Mutating a nanobody against a DUF4180 domain-containing protein

The starting design is a 126-residue nanobody that lays its CDR3 loop along a helix of the target, a DUF4180 domain-containing protein from an uncultured Porphyromonas species.

Starting design: EVQLQASGGGLVQAGGSLRLSCAASGRTFSSYTMAWFRQAPGKEREFVTAISWNGGSTSYTDSVKGRFTISRDNAKNTVYLEMNSLKPEDTAVYYCATRRSRSPFVTPLEEFYDYWGQGTQVTVSS

Target: MKVQTHQVGGRLLAEILSDQVILGTVEDALDLIGNMSYQGFDGVMVYEHNVPPEFFVLRNRLAGEILQKFAQYALSLTLIGDFGPYASPSLRDFIRESNARGQIRFVSTLEEALR

Binder Arg99, Ser101 and Ser103 meet an acidic patch formed by target Glu27, Asp28 and Asp31. Binder Phe105 sits in a largely hydrophobic pocket, the rest of the loop reaches toward target Tyr38 and Tyr73, and framework Thr61 hydrogen-bonds to target Tyr38. Residues are numbered sequentially along each chain, not by an antibody scheme. Every structure and binding outcome here is computed, not measured.

1. Q: Does Arg102→His make the nanobody a weaker binder? A: No, it is predicted to be a stronger one. In CDR3, arginine only grazes target Asp28, whereas histidine engages it through a backbone hydrogen bond, perhaps because the loop settles differently. The mutation joins the parent sequence, the best design so far, on which each step builds.

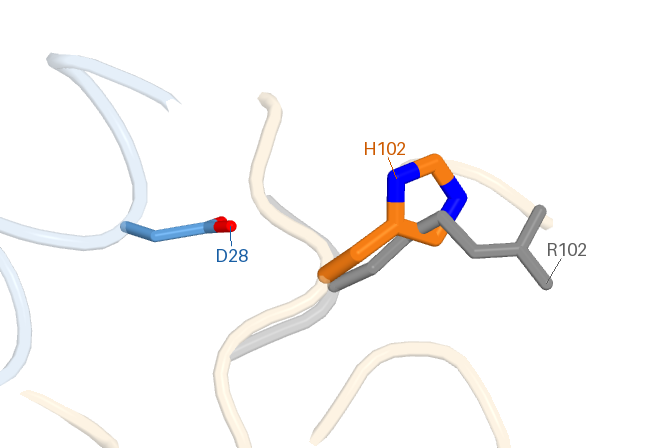
Arg102→His beside target Asp28, with the old side chain in gray, the new in orange and the target in blue. Dashes in these pictures mark polar contacts in a single prediction; the discussion ignores those that don't recur across predictions.

2. Q: If you tried Arg99→Ala, what would you anticipate? A: A large predicted decline. This CDR3 arginine forms a salt bridge with target Asp31 and a hydrogen bond to the backbone of target Glu27. Alanine's methyl group can supply neither, and the variant has no reliable modelled position on the target.

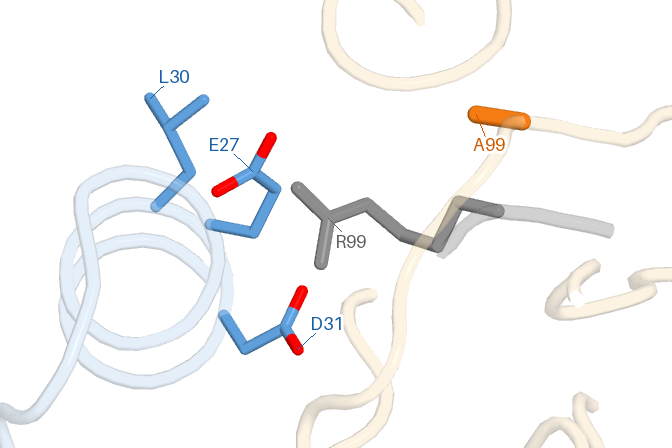
Arg99→Ala with target Glu27, Leu30 and Asp31.

3. Q: Is Phe105→Ile neutral for binding? A: No, it is predicted to be detrimental. The phenylalanine nestles among target Met1, Val3, Ile16, Ile22, Asp31, Leu32, Asn35 and Met36. With isoleucine the binding mode becomes uncertain, suggesting that a shorter, branched hydrophobic group cannot replace the flat ring.

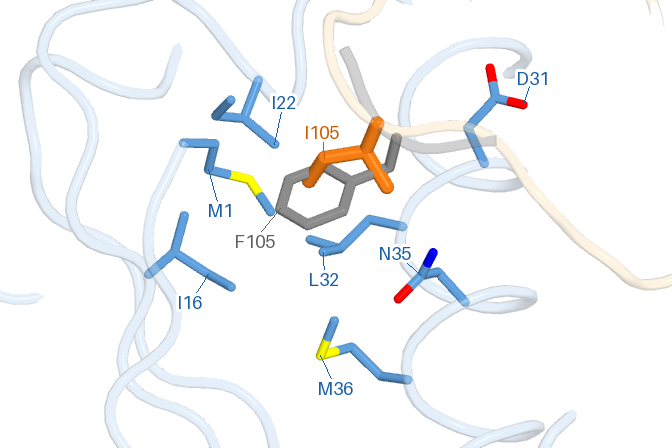
Phe105→Ile with target residues including Met1, Ile16, Leu32 and Met36.

4. Q: Should Ser101→Asn be considered a downgrade from the parent sequence? A: Yes, the prediction is a severe downgrade. The CDR3 serine hydrogen-bonds to target Asp31. Asparagine can also donate hydrogen bonds, but no convincing complex emerges, so its larger amide may not fit.

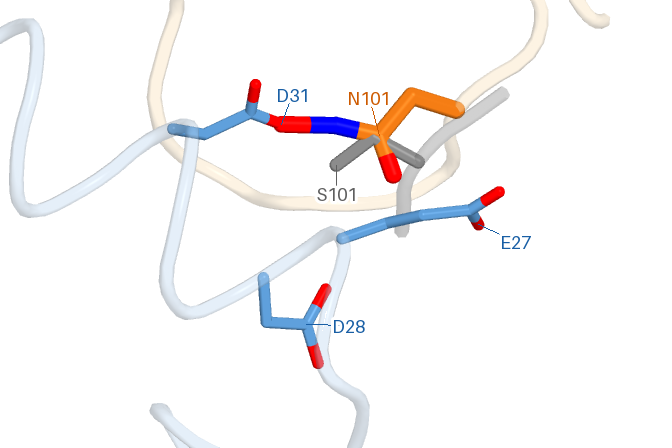
Ser101→Asn with target Glu27, Asp28 and Asp31.

5. Q: Does Ser103→Asn reduce the binder's hold on the target? A: Yes, the predicted hold is greatly reduced. Serine lies against target Asp28 and Asp31, with a backbone hydrogen bond to Asp28. The variant cannot be placed with confidence, possibly because extra bulk keeps CDR3 from lying close to the helix.

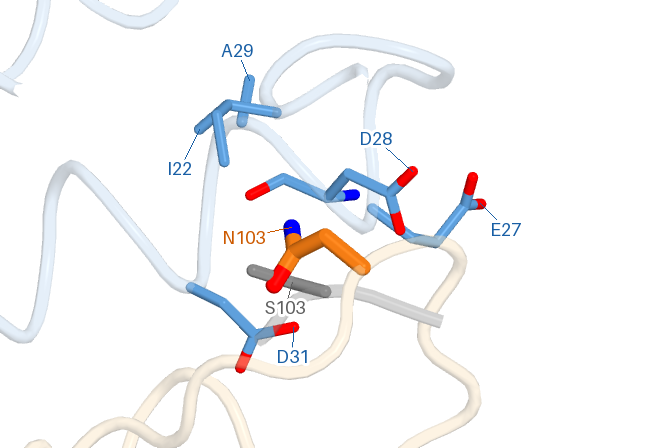
Ser103→Asn laid onto the earlier design's pose, with target Ile22, Asp28 and Asp31.

6. Q: How would Arg99→Lys change engagement with the target? A: It greatly strengthens predicted engagement. Lysine keeps the salt bridge to target Asp31 and the hydrogen bond to the target Glu27 backbone, and also rests against Asp31. Together with the alanine result, this suggests that the site favors a positive charge, best carried on a slimmer side chain. Lys99 is carried forward.

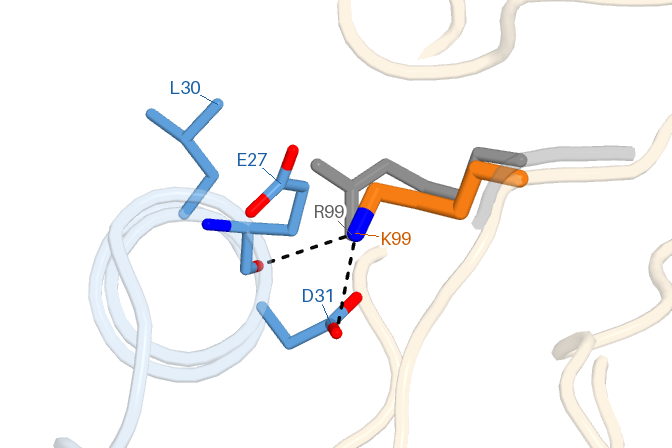
Arg99→Lys with target Glu27, Leu30 and Asp31.

7. Q: Does Phe105→Tyr make the nanobody a weaker binder? A: Yes, much weaker in the prediction. The ring stays in the pocket but loses contact with target Val3 and Asp31. The added hydroxyl probably crowds the site or is costly to bury among nonpolar side chains.

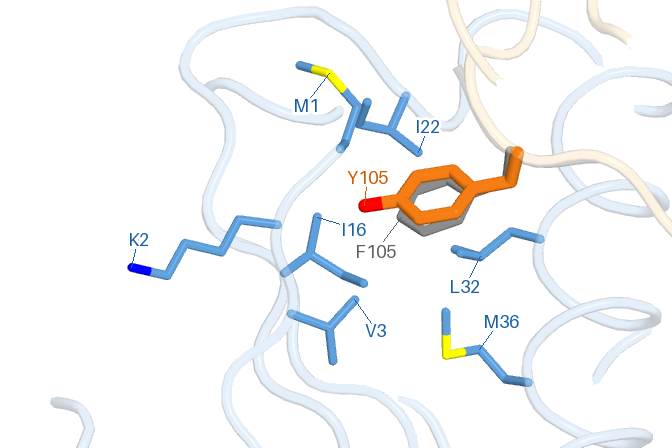
Phe105→Tyr with target residues including Met1, Val3, Ile16 and Leu32.

8. Q: What would you anticipate from Thr107→Gly? A: A steep decline in predicted binding. This CDR3 threonine covers target Asp31 and Gly34, and without it the nanobody's placement is doubtful. Glycine removes the side chain and may also make the loop too flexible.

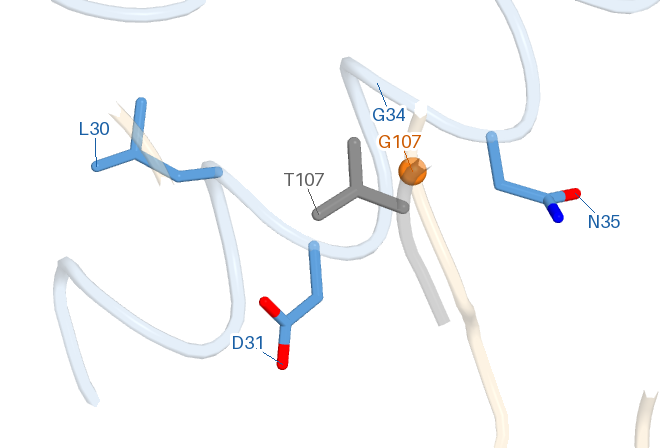
Thr107→Gly with target Leu30, Asp31, Gly34 and Asn35.

9. Q: Are Ser57→Thr and Pro104→Leu together a neutral change? A: No, the pair is predicted to be highly detrimental. In CDR2, Ser57 only brushes target Met1, and threonine makes no lasting contact. In CDR3, leucine keeps proline's contact with target Ile22 and adds target Gln20, while framework Phe47 now meets target Tyr38. However, binder Lys99 and His102 lose their hydrogen bonds to target Glu27 and Asp28, and binder Ser103 leaves Asp28. The loop seems to shift on the acidic patch, though neither mutation can be blamed alone.

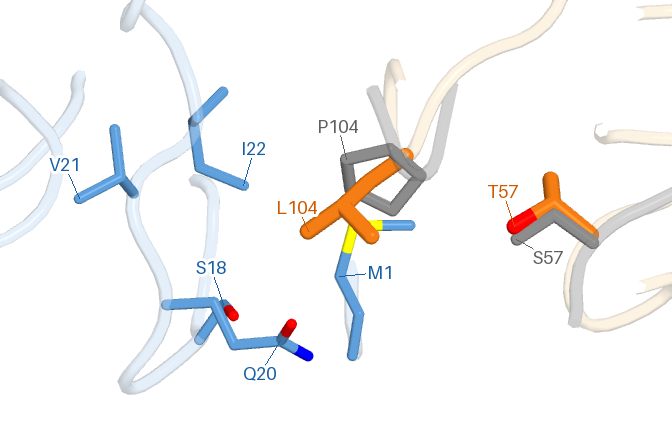
Ser57→Thr and Pro104→Leu with target residues including Met1, Gln20 and Ile22.

10. Q: Is Arg100→Pro a downgrade from the parent sequence? A: No, it is a predicted upgrade. Arginine hardly reaches target Glu27, while proline sits against it. Proline also restricts the backbone, which may steady CDR3 between binder Lys99 and Ser101. Pro100 is kept.

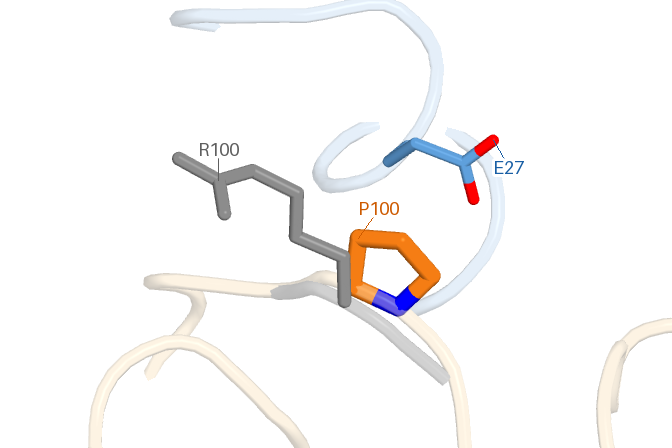
Arg100→Pro with target Glu27.

11. Q: Does Ser101→Lys loosen the binder's hold? A: Yes, the predicted hold is far looser. Serine's hydrogen bond to target Asp31 gives way to an uncertain binding mode. A positive charge looks attractive beside acidic residues, but lysine, like asparagine, is probably too large here.

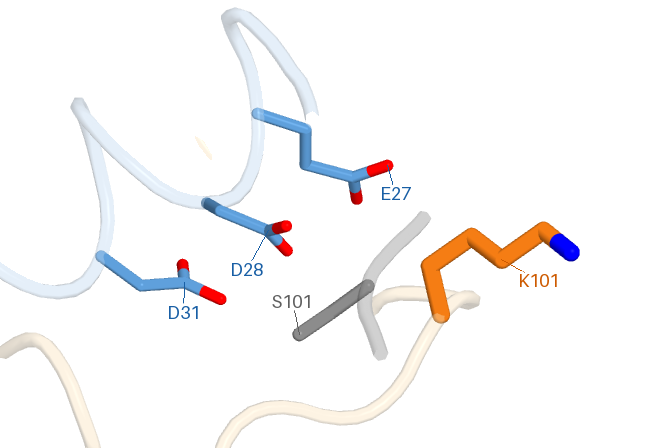
Ser101→Lys with target Glu27, Asp28 and Asp31.

12. Q: How would Pro100→Tyr change engagement? A: It sharply weakens predicted engagement. Proline's close contact with target Glu27 dwindles to a glancing one, as with the original arginine. A compact, constrained residue appears more useful here than a long or aromatic one.

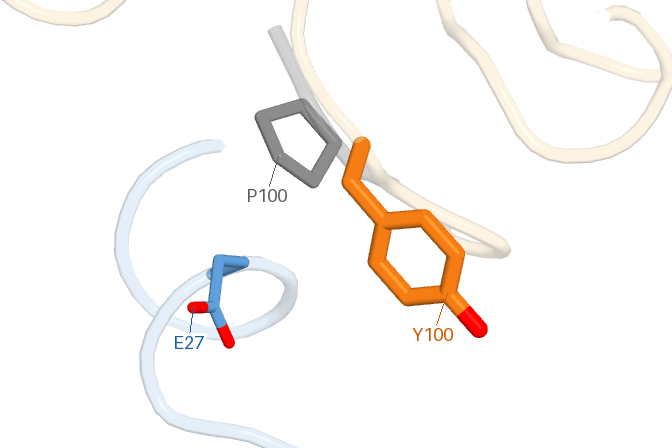
Pro100→Tyr with target Glu27.

13. Q: Does Ser103→Asp make the nanobody a weaker binder? A: Yes, it is expected to be far weaker. Serine tucks against target Asp28 and Asp31, whereas the variant yields no dependable complex. Charge repulsion is plausible, but neutral asparagine also fares badly, so size probably matters too.

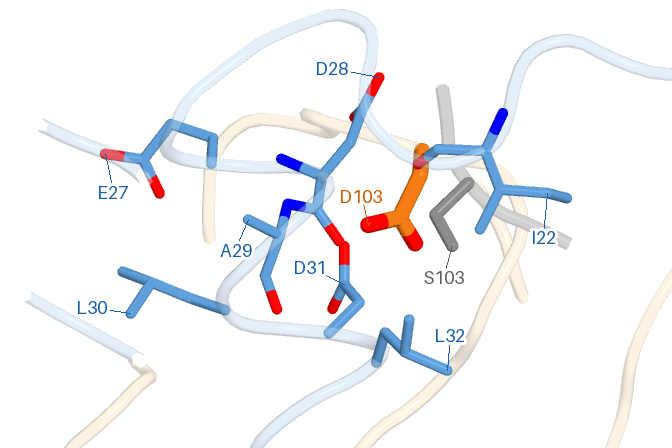
Ser103→Asp laid onto the earlier design's pose, with target Glu27, Asp28 and Asp31.

14. Q: If you tried Pro104→Ile, what would you expect? A: A large decline in computed binding. Both residues touch target Met1 and Ile22, so the contacts do not explain it. Proline may help set the shape of CDR3, which would also fit the result for the pair containing Leu104.

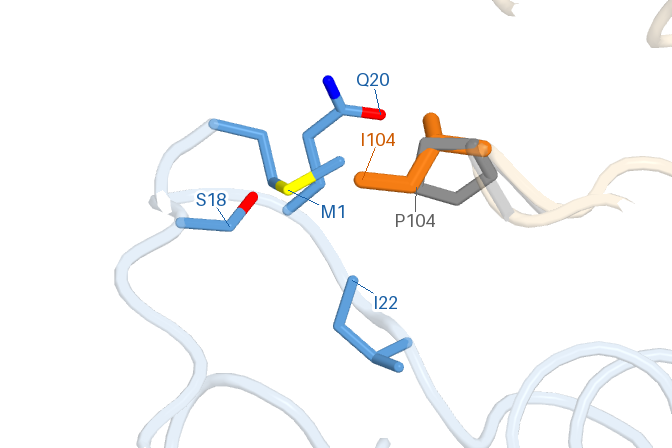
Pro104→Ile with target Met1, Ser18, Gln20 and Ile22.

15. Q: Is Thr107→Ser neutral for binding? A: No, it is modelled as detrimental. Serine stays against target Gly34 but loses threonine's contact with target Asp31. The missing methyl group likely provides useful packing, consistent with the larger loss for glycine.

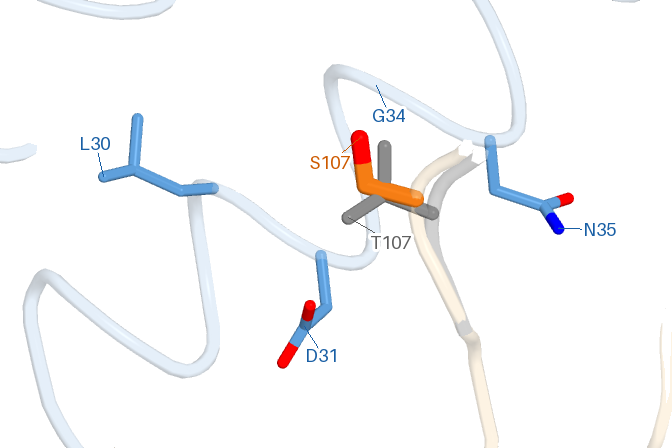
Thr107→Ser with target Leu30, Asp31, Gly34 and Asn35.

16. Q: Should Pro108→Ile count as a downgrade? A: Yes, a major one in the prediction. Either residue at this CDR3 position leans on target Tyr38, leaving the loss unexplained by contacts. Proline rings often stack well on aromatic rings, and its backbone constraint may also matter.

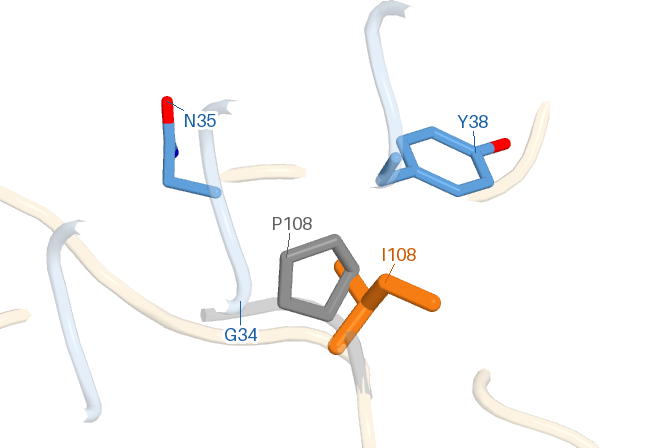
Pro108→Ile with target Gly34, Asn35 and Tyr38.

17. Q: Does Phe105→Met reduce the binder's hold? A: Yes, the computed hold drops greatly. Methionine retains target Met1, Leu32, Asn35 and Met36 but gives up Val3, Ile16, Ile22 and Asp31. A thin, flexible chain seems unable to fill the pocket as the ring does.

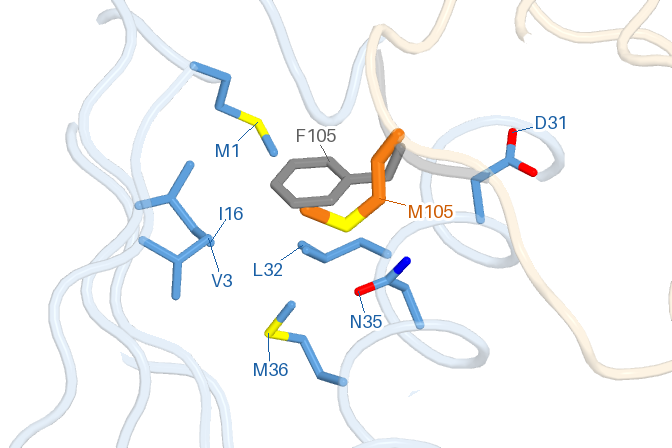
Phe105→Met with target residues including Met1, Val3, Leu32 and Met36.

18. Q: How would Val106→Ile and Phe112→Met together change engagement? A: They strengthen predicted engagement. Both lie in CDR3, where isoleucine keeps valine's backbone hydrogen bond to target Asn35, and methionine, like phenylalanine, lies against target Leu30, Gly34 and Tyr73. The unchanged contacts do not account for the gain, and neither mutation can be credited alone. Both are kept.

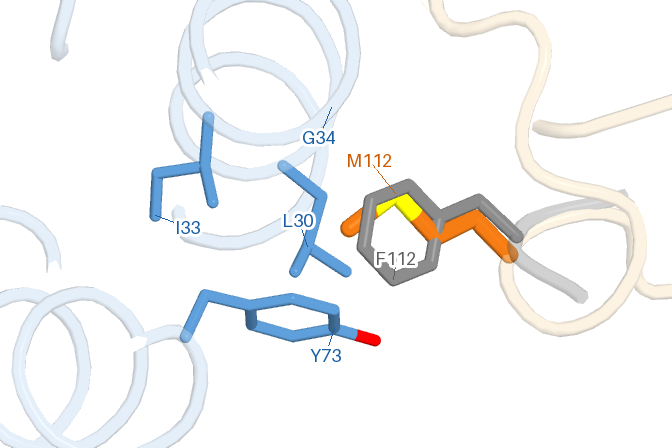
Phe112→Met with target Leu30, Ile33, Gly34 and Tyr73.

The best design overall carries Arg99→Lys, Arg100→Pro, Arg102→His, Val106→Ile and Phe112→Met. It is predicted to bind far better than the starting design, with a confidently modelled interface.

Final design: EVQLQASGGGLVQAGGSLRLSCAASGRTFSSYTMAWFRQAPGKEREFVTAISWNGGSTSYTDSVKGRFTISRDNAKNTVYLEMNSLKPEDTAVYYCATKPSHSPFITPLEEMYDYWGQGTQVTVSS

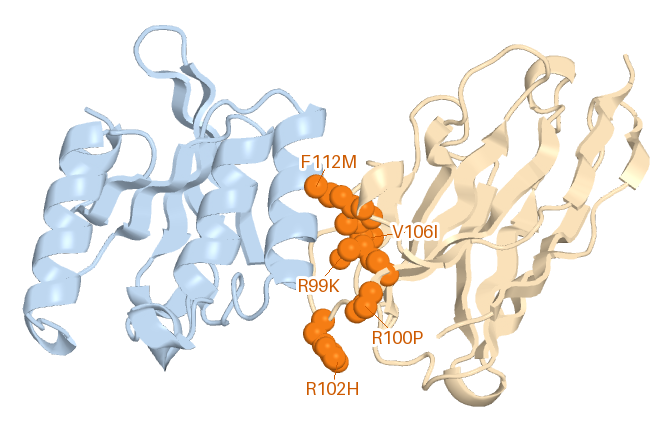
The whole final complex, with the target in pale blue, the binder in pale orange and the side chains that differ from the start as orange spheres.

Against this target, the predictions favor a CDR3 loop that fits closely along the helix. At the acidic patch, they prefer binder Lys99 for the salt bridge with target Asp31, small serines at 101 and 103, and His102 with its backbone hydrogen bond. In the hydrophobic pocket, binder Phe105 outperforms isoleucine, tyrosine and methionine. Prolines at binder positions 100, 104 and 108 all touch the target and may shape the loop, while binder Thr107 covers target Asp31 and Gly34. Binder positions 106 and 112 favor hydrophobic isoleucine and methionine, at least as a pair. The predictions argue against removing the charge at 99, enlarging either serine, trimming Thr107, or replacing Phe105 or the prolines.